# Swapping residues in a nanobody against a dinitrogenase iron-molybdenum cofactor biosynthesis protein

Target, from the Terrabacteria group: MRIAIPVQNNTKDTKVSTSFGRSPYFLIFDIKENVTQYIVNTAKDAQGGAGIKASQIIIDNKADVVITPQCGNNAYEVLKEAGIEVLESKGDIVEKNIIYYQNQKLNSLTDVHAGFHGAK

Starting nanobody, numbered sequentially: QVQLVESGGGSVQAGGSLRLSCAASGSTISSYGLAWFRQAPGKGREGVAVIDLLPKYADAVKGRFTISQDNAKNTLYLQMNSLKPEDTAMYYCAAVSVLTMTGNLFNPANLGYWGQGTQVTVSS

Backbone model:
């Protein structure tokens, strides 16, 4: 099980990024190995389609789950089509969100998206 | 390059407690996966506790030892409670950059930097 989280920096004390498609990095946490990787998000500088391109980076890095504060509709559809679960983060502390996931305390981004189509 | 110096070892009676410290210099520990290993005489080096994002422990020490880090002091700790004679060993701090880390930190081959060690002796 590999969890992907958009993050601001490439250190262990990094915070969850509020931007999915244009986050500086994606943190990939492998639960089985208990190991993190930091992937530079090359989509952050894209002229267009950053969310779709970022979604492909997530797919290429074999994530099973994305935990993010928000995600654009096109990016969401690419992730769902690839069989990747998309969950809404709670706060900006990375390790707490992983613990919330392991305890089944995170909601699907779809479940709370009454405001999703107005998200920035 | 990170440099690691352990301290806090010593002799203690069974049931006692010790806290080991690993002071890091040259880099911040928030950039590293971190581990404590130990080596008893005549035995190989074995992983005790590791911390990347979340802590993990060897079965032999679960519930007795706690790994933690203080980024402001650039220091890794191992709190050792309910010590047993079997815990007698040289204890080593180890690290690997999060940018090059590729596998389980309980495997010593996945660590890149090591301290010189601090001796822990637990008498019955």

All structures and binding effects here are computed predictions, not measurements.

## Design 1: S to D at position 30, V to Y at 98, N to Y at 104

Q: How do these swaps change predicted binding relative to the starting nanobody, our first reference?

A: They erode it sharply. In the reference, S30 in CDR1 forms a backbone-to-backbone hydrogen bond with target K12, while in CDR3, V98 rests against target K12 and Y38, and N104 grazes target E33. The variant has no reliable pose. Tyrosine's bulk may crowd the interface, but no single swap can be blamed.

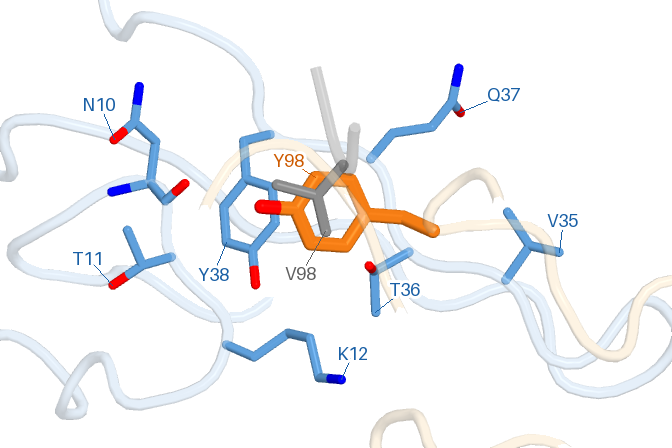
V to Y at position 98, laid onto the reference pose near target K12 and Y38, with the old side chain gray, the new one orange and target residues blue. The close-ups each come from a single predicted structure, whose polar contacts are dashed; some don't hold up in repeat predictions, and the text doesn't count them.

## Design 2: S to R at position 30, G to A at 33

Q: Is this variant predicted to bind more strongly than the reference, or more weakly?

A: Much more weakly, with no dependable placement. Both CDR1 positions lie by target K12, which G33 only brushes. Arginine might repel that lysine, or alanine might restrict a loop that needs glycine's flexibility.

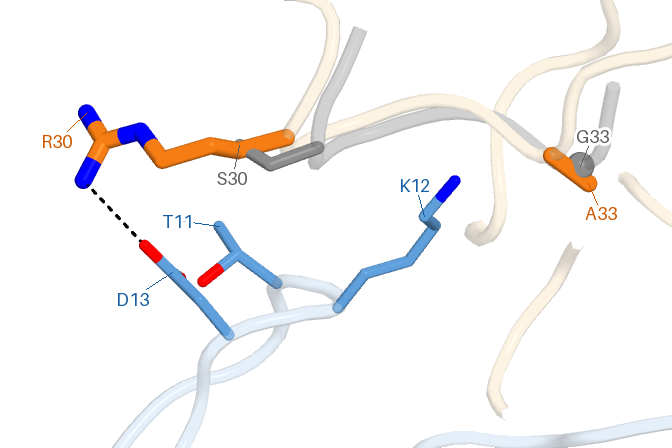
S to R at position 30 and G to A at 33, beside target T11, K12 and D13.

## Design 3: S to I at position 30, I to W at 51

Q: Do these swaps improve predicted recognition of the target?

A: No, it worsens greatly, and the pose is uncertain. I51 in CDR2 makes only glancing contact with target K12, and tryptophan may not fit there. Acidic, basic and hydrophobic replacements for S30 have now all fared poorly, perhaps because a small residue suits this spot, though each came with other swaps.

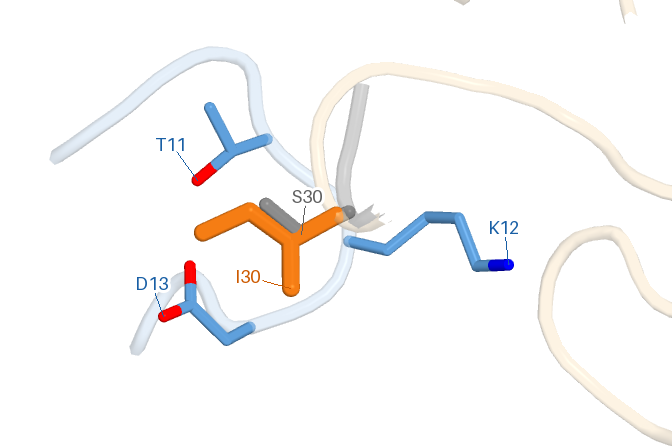
S to I at position 30, near target T11, K12 and D13.

## Design 4: I to L at position 29, N to S at 104, G to D at 112

Q: What does this trio do to predicted binding?

A: It erodes binding, so the reference stays. L29 skims target K12 just as I29 does. S104 keeps asparagine's faint contact with target E33 and also brushes target V35, while position 112 stays clear of the target with either residue. These contacts do not explain the loss.

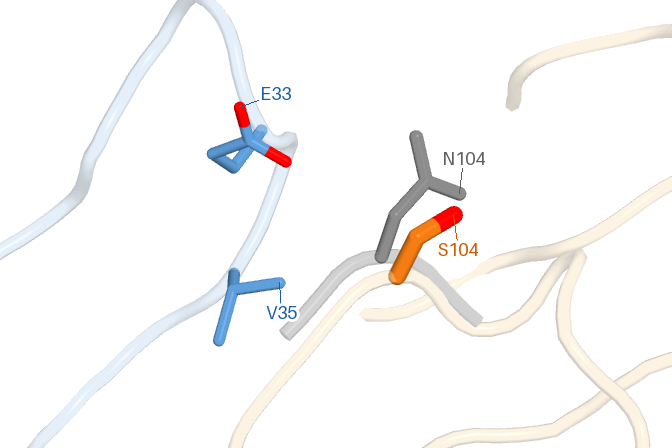
N to S at position 104, with target E33 and V35.

## Design 5: S to G at position 31, I to F at 51, N to L at 104

Q: Which describes this variant in the predictions, a stronger binder or a weaker one?

A: A far weaker one, without a credible pose. The binder's S31, I51 and N104 only graze target T11, K12 and E33, respectively. As in design 3, an aromatic ring at 51 accompanies a large drop, so that position may have little spare room.

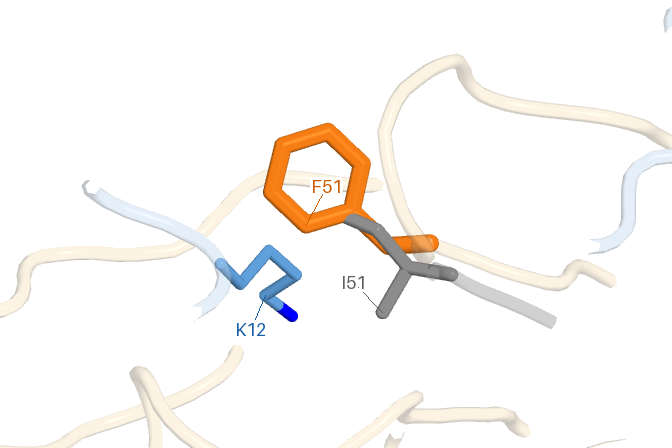
I to F at position 51, next to target K12.

## Design 6: K to Q at position 56, L to P at 105

Q: Is the target expected to be recognized better with this pair?

A: No, much worse, and no clear binding mode emerges. K56 in CDR2 leans on target N34, while L105 has no lasting target contact. Proline could distort CDR3 without touching the target, but its effect is not separated from the glutamine's.

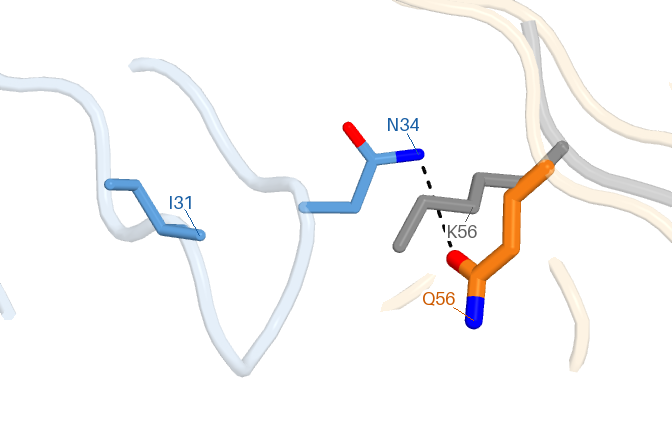
K to Q at position 56, near target I31 and N34.

## Design 7: V to M at position 98, G to V at 103

Q: How does computed binding respond to these CDR3 swaps?

A: It falls steeply, and the pose is unresolved. Methionine is longer and more flexible than the valine nestled against target K12 and Y38. G103 just reaches target V35, and a branched side chain there could strain the loop.

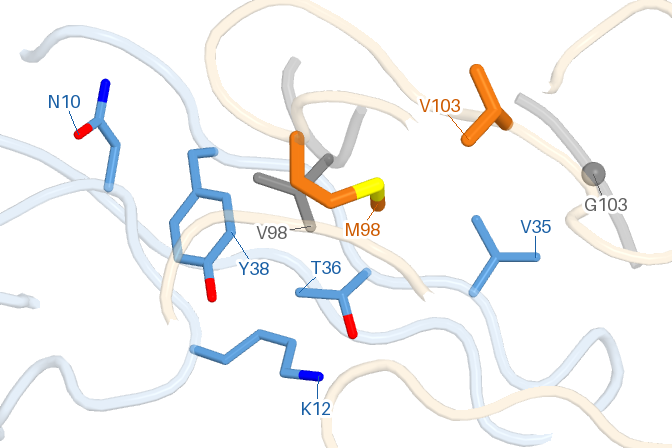
V to M at position 98 and G to V at 103, with target K12, V35, T36 and Y38.

## Design 8: K to L at position 56, N to L at 104

Q: Stronger or weaker than the reference, as modelled?

A: Far weaker, with no trustworthy pose. K56 and N104 sit by target N34 and E33, both polar. Leucine's side chain can hydrogen-bond with neither, which may make it a poor neighbor here.

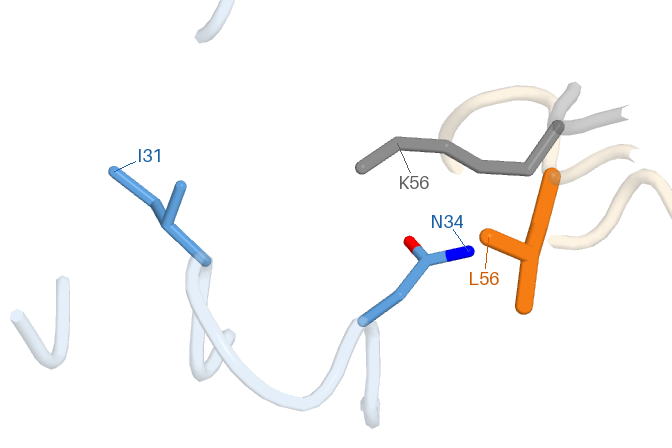
K to L at position 56, near target I31 and N34.

## Design 9: S to K at position 31, L to Q at 99

Q: Does this pair confer better predicted recognition?

A: Yes, recognition improves, and this design becomes the reference with both swaps. L99 in CDR3 simply rests on target N10, whereas Q99 hydrogen-bonds to that residue's backbone. An amide plausibly suits this polar target loop better than a hydrocarbon does. K31 grazes target T11 as serine did, so Q99 is the likelier contributor, although it is not tested alone.

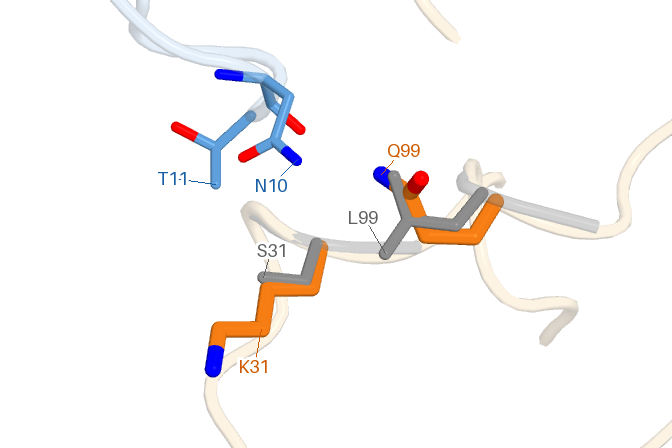
L to Q at position 99 and S to K at 31, with target N10 and T11.

## Design 10: D to N at position 52, V to P at 98

Q: What happens to predicted binding with these swaps?

A: It erodes badly. D52 in CDR2 hydrogen-bonds to target K12 through its own backbone, and to both the side chain and backbone of target T36. N52 keeps a bond to T36 and finds the backbone of target N34, but loses K12. P98 keeps target Y38 while trading K12 for T11.

Elsewhere, the binder's S30 shifts from target K12 to D13, and its I51 and N104 lose backbone bonds to target K12 and E33. The loosened hold on K12 may account for the drop.

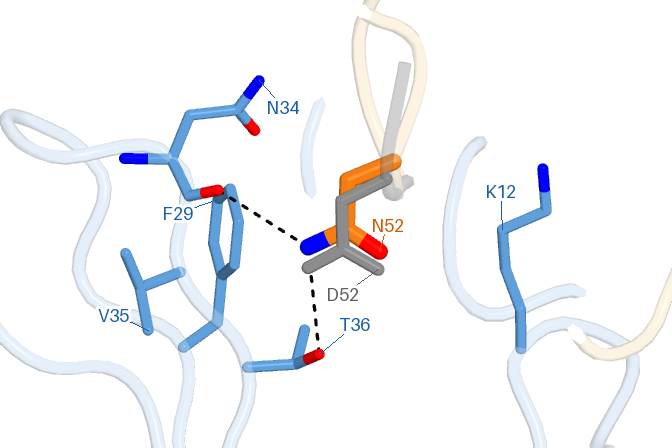
D to N at position 52, with target K12, N34 and T36.

## Design 11: Y to L at position 32, I to P at 51, G to K at 103

Q: Do the predictions make this a stronger binder or a weaker one?

A: A much weaker one, whose placement is uncertain. In the reference, Y32 and I51 both hydrogen-bond to target K12 through their backbones, and G103 brushes target E33 and V35. Proline restricts backbone shape and might disturb the bond from 51, though the other swaps could matter too.

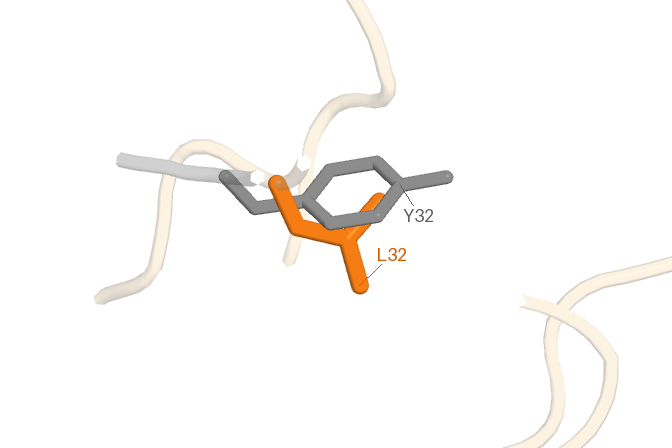
Y to L at position 32, with no target residue close enough to draw.

## Design 12: D to E at position 52, G to K at 103

Q: Does modelled recognition improve here?

A: No, it worsens markedly. E52 keeps the backbone bond to target K12 but loses all of aspartate's contacts with target T36, suggesting that length matters even at the same charge. K103 makes no steady contact. The binder's M101 also leaves target V35, and its N104 loses target E33. New packing by S30 on target D13 and L54 on target I98 evidently does not compensate.

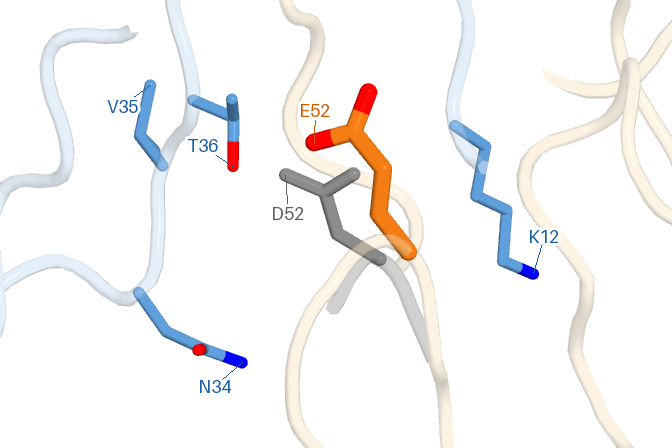
D to E at position 52, with target K12 and T36.

## Design 13: D to H at position 52, T to Y at 102

Q: How do these ring-bearing side chains affect predicted binding?

A: They weaken it greatly. H52 keeps the backbone bond to target K12, lies against target K12, T36 and Y38, and hydrogen-bonds to Y38, but loses the bonds to T36. Y102 brushes target V35 and Q37, where threonine had no steady contact. Meanwhile, the binder's V98, M101 and N104 lose target K12, V35 and E33, respectively, so the added bulk may be displacing CDR3.

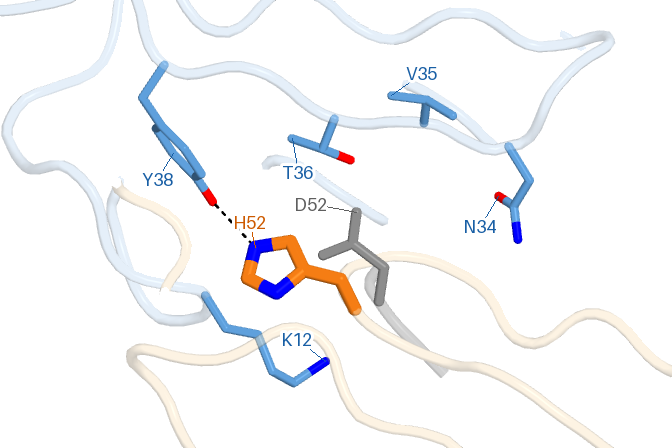
D to H at position 52, with target K12, T36 and Y38.

## Design 14: D to N at position 52, P to T at 55, K to Q at 56

Q: Is this variant expected to be stronger or weaker than the reference?

A: Stronger, and all three swaps carry into the new reference. N52 gives up target K12 and T36 for a hydrogen bond to the backbone of target N34. Q56 hydrogen-bonds to N34, where lysine only packed. T55, like the proline, stays off the target. The binder's L54 now packs against target N34 instead of I99, and its V98 gains a backbone bond to target T36, though N104 loses its bond to target E33.

The amides seem well matched to this polar target strand. N52 and Q56 also appear in designs 10 and 6, so those losses may stem from the accompanying prolines, or these swaps may need each other.

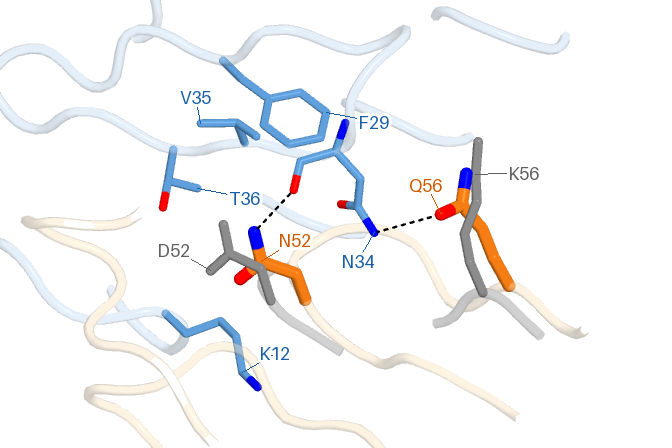
D to N at position 52 and K to Q at 56, with target K12, N34 and T36.

## Design 15: N to D at position 52, L to P at 53, L to M at 54

Q: Do these CDR2 swaps improve computed recognition?

A: No, it deteriorates sharply, leaving no reliable pose. In the reference, L53 nestles against target K12, L27, F29, T36 and I98. L54 covers target F29, N34, I98 and Q102, and its backbone bonds to N34. Aspartate at 52 is tolerated in earlier references, so suspicion falls on disturbing this largely hydrophobic packing, especially with proline.

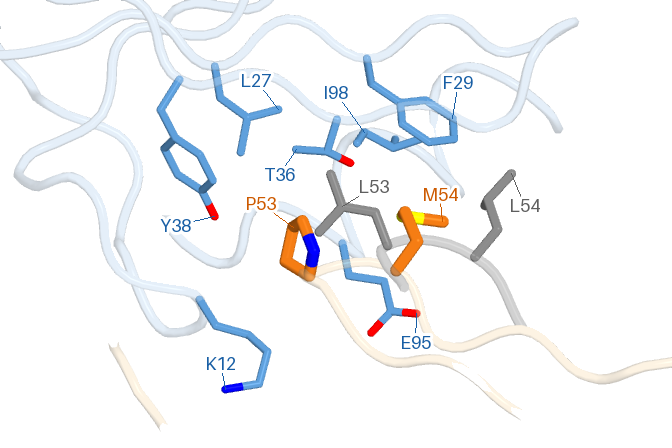
L to P at position 53 and L to M at 54, with target L27, F29, T36 and I98.

## Design 16: Y to R at position 32, N to M at 52, L to V at 54

Q: What is the predicted effect of this trio on binding?

A: It erodes binding, so the reference stands. R32 retains the backbone bond to target K12. M52 packs against target K12, T36 and Y38 but loses the bond to target N34. The shorter V54 reaches only target I98. The binder's S30 moves to target D13, and its I51 and V98 lose target K12, although I29 gains a bond there. Weaker anchoring at N34 and K12 is a plausible cause.

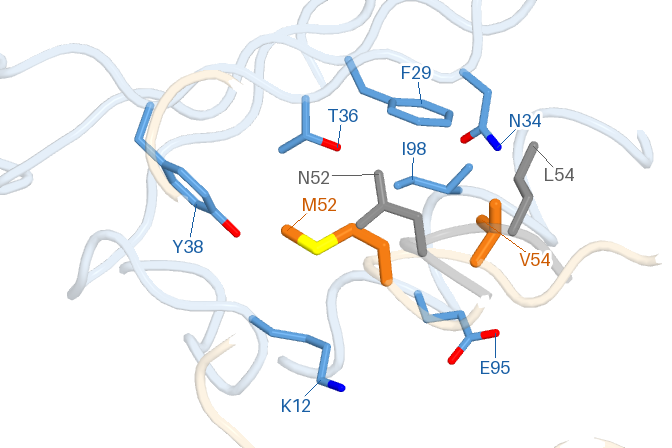
L to V at position 54 and N to M at 52, with target K12, F29, N34 and I98.

## The best design overall

Design 14 is predicted to bind far better than the start, with a confidently modelled interface. It carries S to K at position 31, D to N at 52, P to T at 55, K to Q at 56 and L to Q at 99.

Final sequence: QVQLVESGGGSVQAGGSLRLSCAASGSTISKYGLAWFRQAPGKGREGVAVINLLTQYADAVKGRFTISQDNAKNTLYLQMNSLKPEDTAMYYCAAVSVQTMTGNLFNPANLGYWGQGTQVTVSS

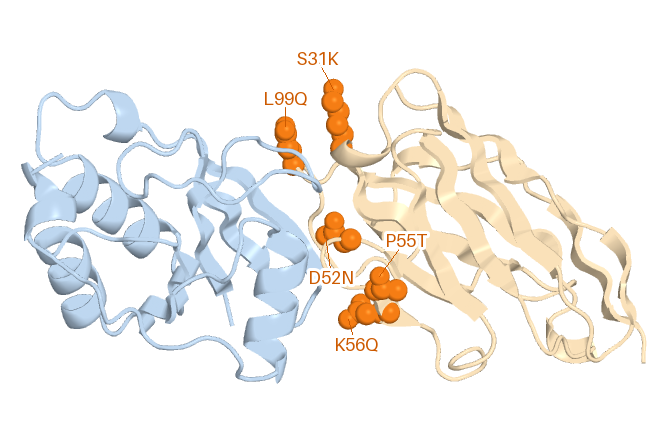
The whole final complex, with the target pale blue, the binder pale orange and the side chains that differ from the start as orange spheres.

## What this target wants

The predictions favor a binder that holds target K12 through the backbones of S30, Y32 and I51, helped by framework Q69. They favor leucines at 53 and 54 against the hydrophobic patch around target F29 and I98, a compact valine at 98 against target K12 and Y38, and methionine at 101 over target V35 and T36. At polar sites they favor amides: N52 and Q56 for target N34, and Q99 for target N10.

Because the swaps come in groups, the cautions are inferences. The predictions disfavor replacing S30 or G103, aromatics at 51, longer side chains at 52, leucine at 56 or 104, and new prolines in the binding loops. Extra contacts appear to be a poor trade when they loosen the hold on target K12 or on the strand from N34 to Y38.